Engineer: This site offers mostly nonpolar side chains on helices, edged by loops with exposed backbone. A binder has to cover that surface without stranding polar groups away from water. The target is an SCP2 sterol-binding domain-containing protein from Deinococcus, and the binder is a 63-residue minibinder.

Target sequence: MTTPDSPAARLEARLFRVLTSAHSSPDADALVGRRAAITFQITDPDVTVRVSGRDGTQAVVTTGEAAREEDSDLTFGLSARVAHELWVGNLNPAAAVLSGQMTMRGPLTLALALAPGMRAMQAAYRAAVEEDGAAGRVSTPGA

Starting binder: NSSSLSSEEAEMIREMIAALRALAERAREMLENGEAPNEEEAREFLEQIEETIDELEEMLAAQ

In silico complex, binder last:
């Protein structure tokens, strides 16, 4: 089985690594502690990723059809370009929602509870961008 | 289970309220300055923020 070449497949692979890294410590993971799940529905290219702490013991990261088939407590919709700006730290999540660049469905209290984890997500994302750049892999729009 | 909130839970709720108030302030500034690309959606989000604050304050007041 060869590595997929499409922009969607490359972004999906990057985000799987990022989310797995960002959610690698279940004792400190708000999704695990709250038994909650979150989905990112990304467009241009179309990628869906989901992180579930619903079993209460660890975070489970899924992508593709598996991620689309399960509901979540919190769902964000955004383009890949907006996701990139968000996760490199150039765009504030609240500003993204206020500007219509990102949609959010679900309770705002859960989104706020996840805010401390945003720094770990951004650190993992920036590391993945650096890693992919060193390896010649590009999965973001315009990069 | 006689009390619905521990002191740690109440402190977390207070922190959420503070964050939501700051967010509401930003939303209001964007609307006043014409910086919201879709004013109707921004107002709907501001309403959600305000409703969430009210719910959290009711949780604290019930203690």

Where do they meet?

Analyst: The binder's first helix lies against target Ala94, Leu98, Leu108, Leu112 and Ala113, its second against Val97, Leu98, Leu108 and Thr109, and the connecting loop against Ser99. All structures and binding changes here are computed, not measured. Each round mutates the best design so far and is compared with it, and only improvements are kept.

Engineer: Is binding gained or reduced with Pro37Glu and Thr52Val?

Analyst: Reduced, the prediction says. Loop residue Pro37 rests on target Ser99, and Thr52, in the second helix, on target Leu108. The variant has no reliable placement, so its contacts are unknown. Losing proline may loosen the loop, but either mutation could be responsible.

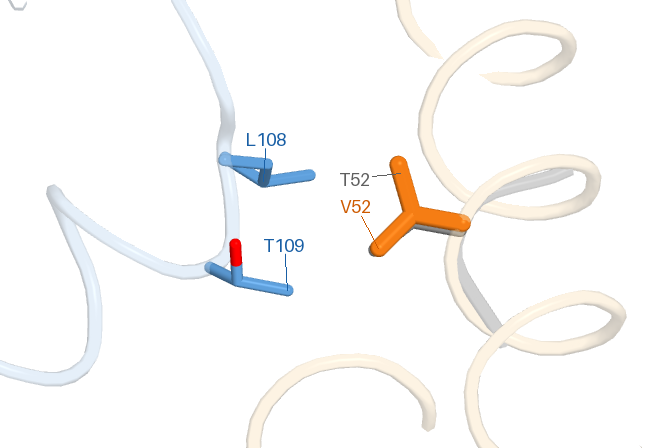
Thr52Val overlaid on the earlier pose near Leu108 and Thr109, with the old side chain gray, the new one orange and target residues blue. Dashes in these pictures mark polar contacts in a single prediction; the discussion ignores those that don't recur across predictions.

Engineer: What's the binding outcome of Leu20Glu, Leu23Gln and Glu41Tyr?

Analyst: A predicted reduction, with the pose uncertain. In the first helix, Leu20 covers target Leu108 and Leu112, while Leu23 covers target Ala94 and Leu98. Polar replacements probably pay to shed water there. Glu41, in the second helix, has no stable contact to lose.

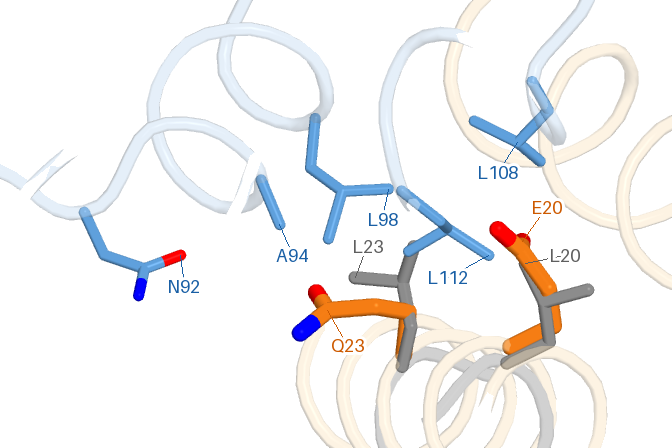
Leu23Gln and Leu20Glu overlaid on the earlier pose near target Ala94, Leu98, Leu108 and Leu112.

Engineer: Up, down or flat: how do Ala27Gly, Pro37Lys and Phe45Trp affect binding?

Analyst: Down, as modelled, with no dependable pose. Ala27 in the first helix meets target Leu98, and Phe45 in the second spans target Val97, Leu98 and Leu108. Glycine may weaken the helix, tryptophan may crowd the site, and lysine gives up the loop's proline.

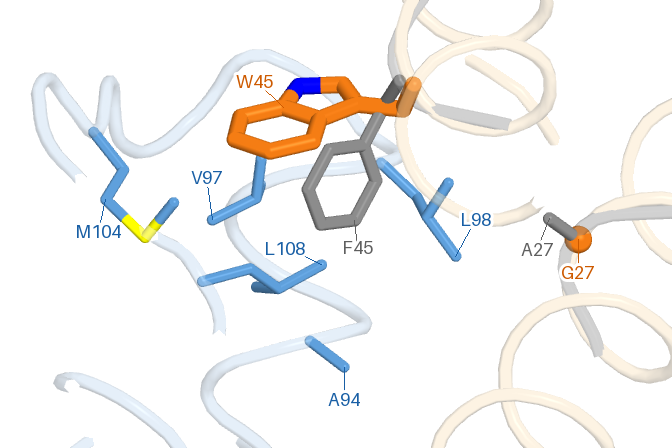
Phe45Trp and Ala27Gly overlaid on the earlier pose near target Val97, Leu98 and Leu108.

Engineer: Do Leu20Asp, Ala42Leu and Ile49Val gain or lose binding?

Analyst: They lose it, by prediction, and the placement is unresolved. Aspartate brings charge to a position facing target leucines, and valine shortens the second helix's Ile49, which lies on target Leu108. Both are plausible costs. Ala42, on the same helix, has no consistent contact beforehand.

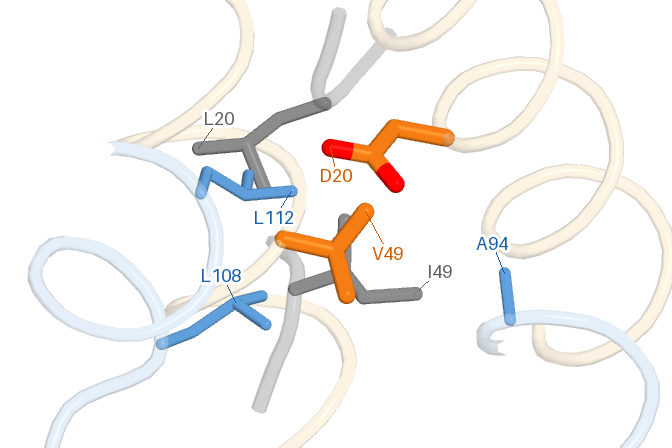
Leu20Asp and Ile49Val with target Ala94, Leu108 and Leu112.

Engineer: What comes of Ser7Glu, Met16Ile and Leu23Phe?

Analyst: A reduction in predicted binding. All sit in the first helix, with Ser7 off the interface, Met16 on target Leu112 and Ala113, and Leu23 on target Ala94 and Leu98. Both contacting residues stay nonpolar but change shape. Without a trustworthy pose, the cause is unclear.

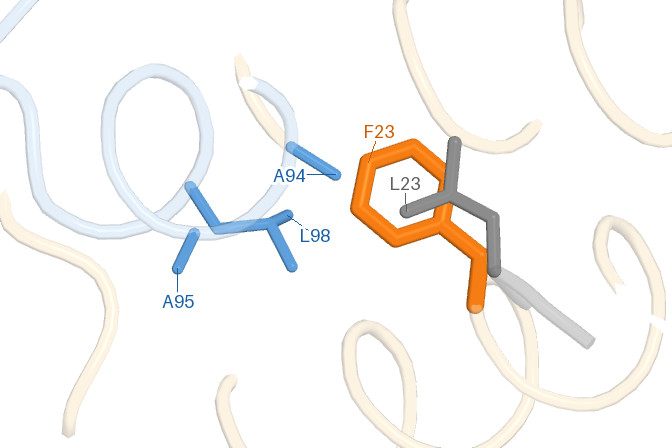
Leu23Phe with target Ala94, Ala95 and Leu98.

Engineer: Up, down or flat for Ala10Gln with Met16Arg?

Analyst: Down, in the prediction, with the binder's position in doubt. Ala10, early in the first helix, holds no target contact. Arginine puts a charge where methionine meets target Leu112 and Ala113, which may suit those nonpolar neighbors poorly.

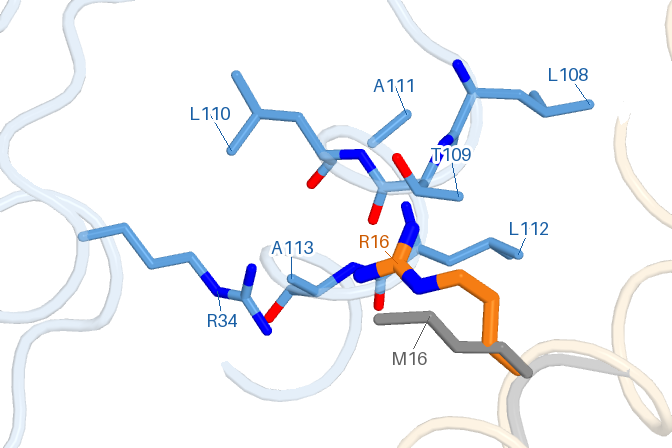
Met16Arg overlaid on the earlier pose near target Leu112 and Ala113.

Engineer: Is binding gained or reduced with Leu23Ala and Phe45Pro?

Analyst: Predicted binding is reduced, and no clear pose emerges. Both mutations remove large side chains from around target Leu98. Proline also lacks the backbone hydrogen that a helix uses, so it may distort the second helix.

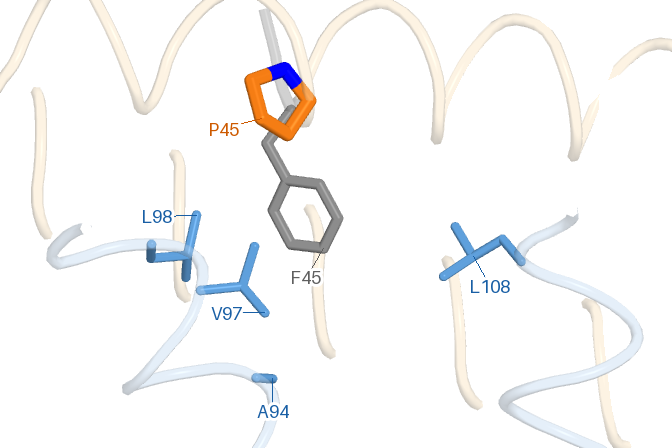
Phe45Pro overlaid on the earlier pose near target Val97, Leu98 and Leu108.

Engineer: What's the outcome of Leu20Ile and Thr52Tyr?

Analyst: A computed reduction, again without a settled pose. Both original residues touch target Leu108. Isoleucine branches closer to the backbone than leucine, and tyrosine is much larger than threonine, so either might spoil the fit.

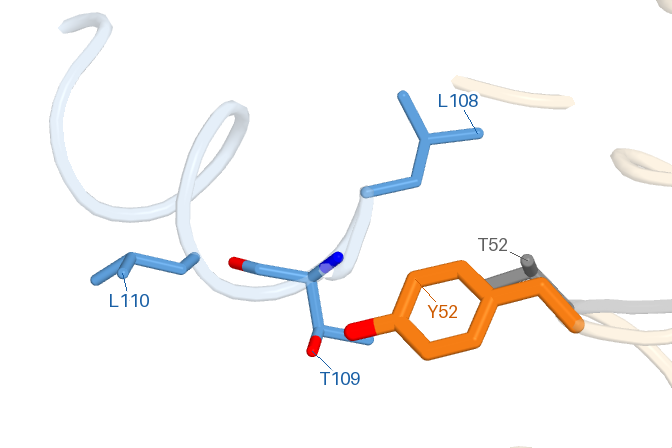
Thr52Tyr overlaid on the earlier pose near target Leu108 and Thr109.

Engineer: Which way does binding move with Pro37Gln and Gln48Phe?

Analyst: Down, as predicted, and the new contacts can't be read. Pro37 gives up its ring beside target Ser99. Gln48, in the second helix, only grazes target Met104, Gly106 and Leu108, but its amide can hydrogen-bond to exposed backbone, which phenylalanine's ring cannot.

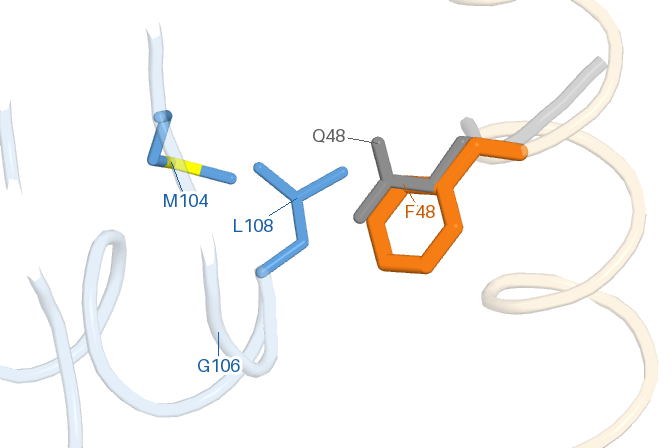
Gln48Phe overlaid on the earlier pose near target Met104, Gly106 and Leu108.

Engineer: Gained or reduced with Ala42Pro and Thr52Ala?

Analyst: Reduced, in the model, with an unreliable pose. Alanine offers target Leu108 less surface than threonine does. Position 42 has no firm contact, though proline there might disturb the second helix.

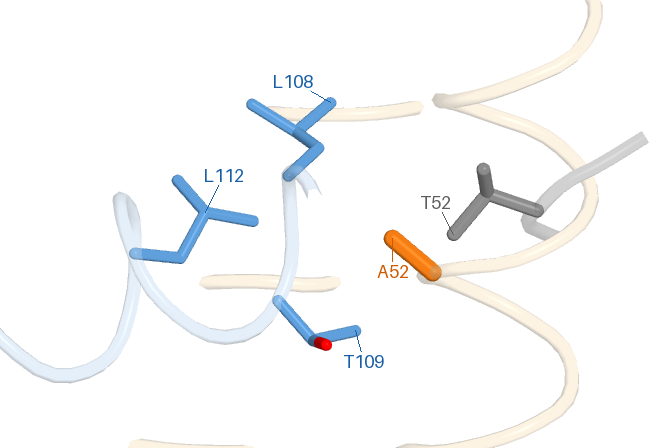
Thr52Ala with target Leu108, Thr109 and Leu112.

Engineer: What's the binding outcome of Ala42Thr alone?

Analyst: A predicted improvement, so it becomes the best design so far. Threonine just reaches target Leu98, where alanine makes no lasting contact, while binder Met16 loses target Ala113. A little extra cover for Leu98 may help, though so light a touch hardly explains the gain.

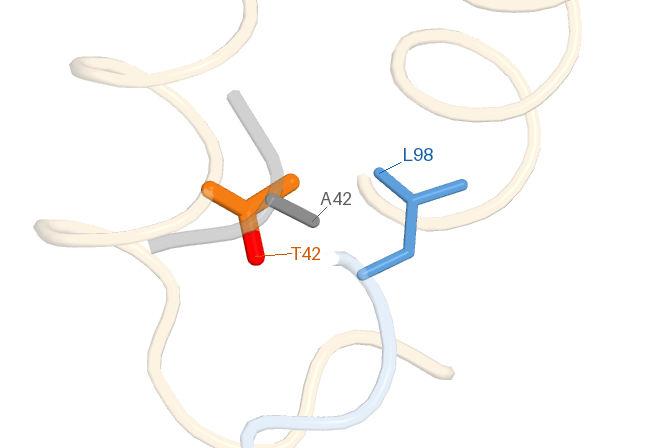
Ala42Thr with target Leu98.

Engineer: Up, down or flat with Met30Phe and Phe45Gln?

Analyst: Far down, by prediction, with no credible pose. Met30 in the first helix lies on target Leu98, and Phe45 on target Val97 and Leu98. Replacing that ring with a polar amide probably uncovers the patch, though a stiffer, bulkier residue at 30 could contribute.

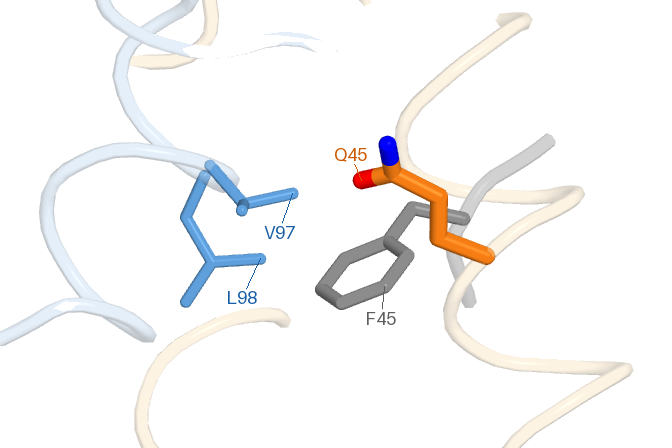
Phe45Gln with target Val97 and Leu98.

Engineer: Is binding gained or reduced with Leu20Met, Thr42Gln and Ile49Leu?

Analyst: Greatly reduced, as computed, and the placement is doubtful. In the best design so far, Leu20 meets target Leu112, Thr42 brushes target Leu98, and Ile49 meets target Leu108. The variant drops the helpful threonine and reshapes both nonpolar side chains, and those effects can't be separated.

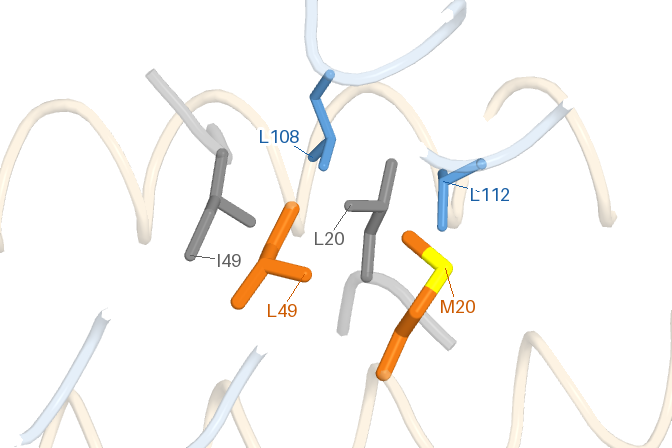
Leu20Met and Ile49Leu with target Leu108 and Leu112.

Engineer: What does Leu20Val do by itself?

Analyst: It reduces predicted binding and leaves the pose uncertain. Valine is shorter and less suited to helices, so it may miss target Leu112 or support the binder's fold less well. Every replacement so far fits a preference for leucine here, but only this one isolates it.

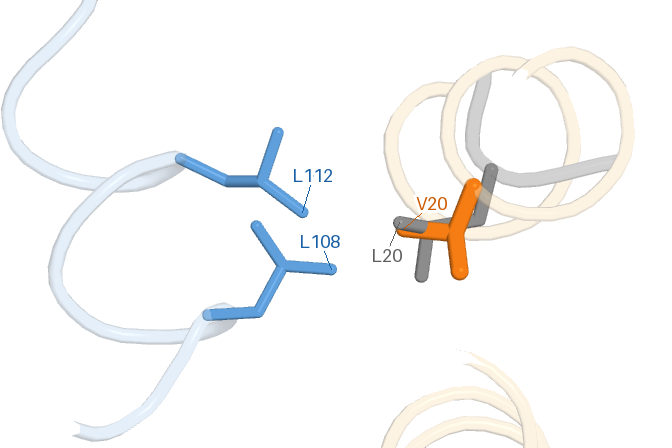
Leu20Val with target Leu108 and Leu112.

Engineer: Up, down or flat for Met16Thr with Met30Asn?

Analyst: Up, in the prediction, and both carry forward. The shorter, more polar residues only skim target Leu112 and Leu98, respectively, where the methionines pack. Elsewhere, Pro37 gains target Leu98 and Gly100, Phe45 gains target Met104, and Thr52 loses target Leu108. Trimming may let the binder settle differently, but neither mutation earns the credit alone.

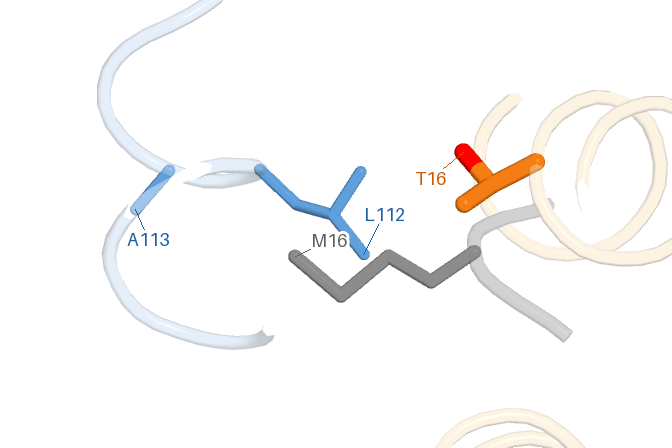
Met16Thr with target Leu112 and Ala113.

Engineer: Gained or reduced with Leu23Ala, Pro37Val and Glu41Gln?

Analyst: Reduced, as modelled. Ala23 loses target Ala94 and scarcely reaches Leu98. Val37 keeps target Ser99 and Gly100 but loses Leu98. Gln41 hydrogen-bonds to the backbone of target Val97 and packs against Thr103, which glutamate only brushes. Phe45 also gains target Ala94, and Gln48 target Pro107. Uncovering Leu98 seems to outweigh those additions.

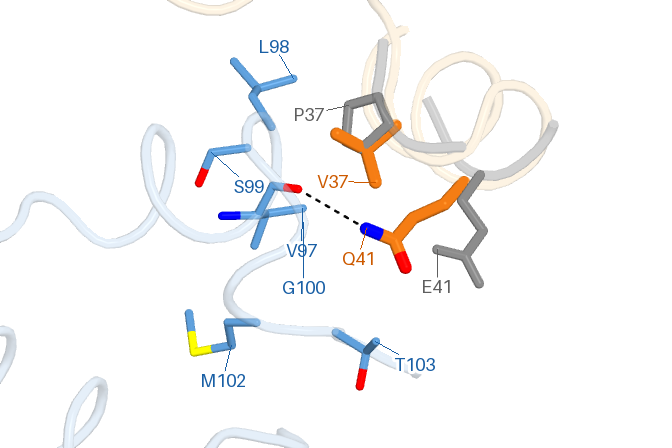
Pro37Val and Glu41Gln with target Val97, Leu98, Ser99, Gly100 and Thr103.

Engineer: What's the outcome of Leu23Phe, Ile49Met and Leu56Tyr?

Analyst: A predicted improvement, and all three are kept. Phe23 retains target Ala94 and Leu98 and adds Asn92 and Ala95, plausibly because small alanines leave room for a ring. Met49 keeps target Leu108. Tyr56, late in the second helix, grazes target Leu112, whereas Leu56 by now has no regular contact. Phe45 gains target Ala94, and Gln48 target Pro107. Leu23Phe also appears in an earlier losing variant, so its value may depend on its companions.

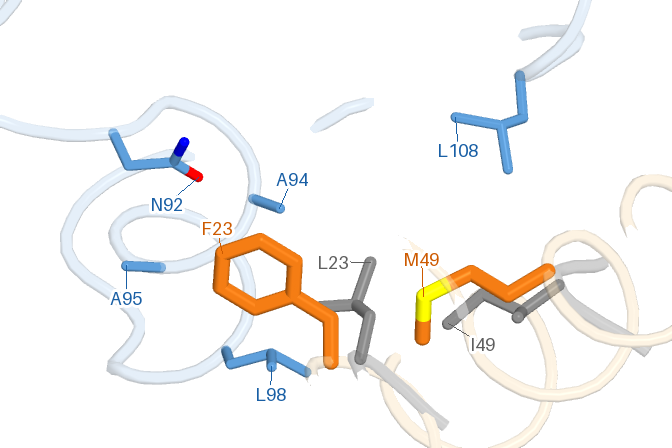
Leu23Phe and Ile49Met with target Asn92, Ala94, Ala95, Leu98 and Leu108.

Engineer: Up, down or flat with Ala22Val and Glu55Leu?

Analyst: Up, by prediction, making this the best design so far. Position 22 in the first helix has no persistent contact before or after, and position 55 in the second loses a faint one with target Thr109. The contacts don't explain the gain.

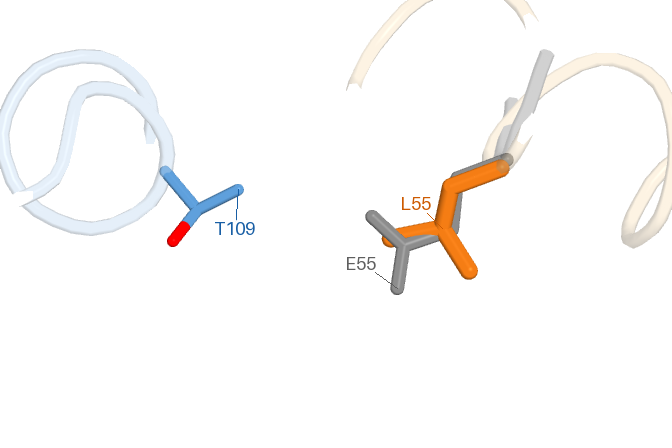
Glu55Leu with target Thr109.

Engineer: Is binding gained or reduced with Ser3Ile?

Analyst: Neither; predicted binding is about the same, so serine stays. Neither side chain engages the target from this loop at the binder's N-terminus.

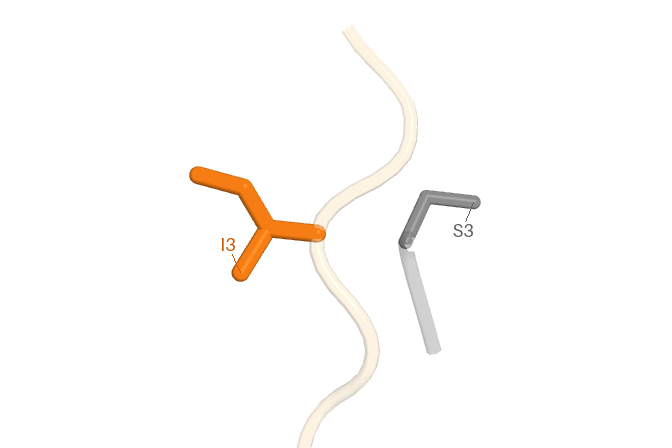
Ser3Ile, with no target residue close enough to draw.

Engineer: Which design is best overall?

Analyst: The one carrying Met16Thr, Ala22Val, Leu23Phe, Met30Asn, Ala42Thr, Ile49Met, Glu55Leu and Leu56Tyr. Its predicted binding is far better than the start's, and its modelled interface is confident.

Final binder: NSSSLSSEEAEMIRETIAALRVFAERARENLENGEAPNEEETREFLEQMEETIDLYEEMLAAQ

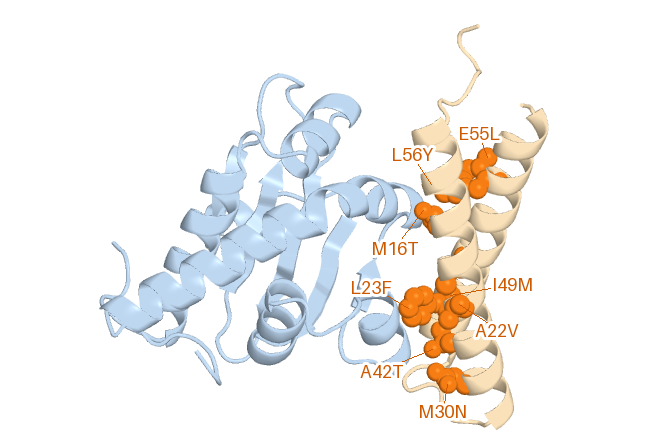
The final complex, with the target pale blue, the binder pale orange and side chains that differ from the start as orange spheres.

Engineer: What does this target want from a binder?

Analyst: The predictions favor nonpolar cover around target Leu98, from aromatic Phe23 and Phe45 and the loop's Pro37, with threonine at 42. At target Leu108, they favor nonpolar Met49 beside polar Gln48, which hydrogen-bonds to the backbone of target Gly106 and Leu108. Binder Thr16 and Tyr56 meet target Leu112, and binder Met12 meets target Pro116. Smaller polar residues at 16 and 30 are favored as a pair, and leucine is preferred at 20, although it has no steady target contact in the final model.

The predictions disfavor variants with charge at 16 or 20, proline in the second helix, alanine or glutamine at 23, or replacements for Pro37 or Phe45. Most of those mutations come in combinations, so each individual warning is an inference.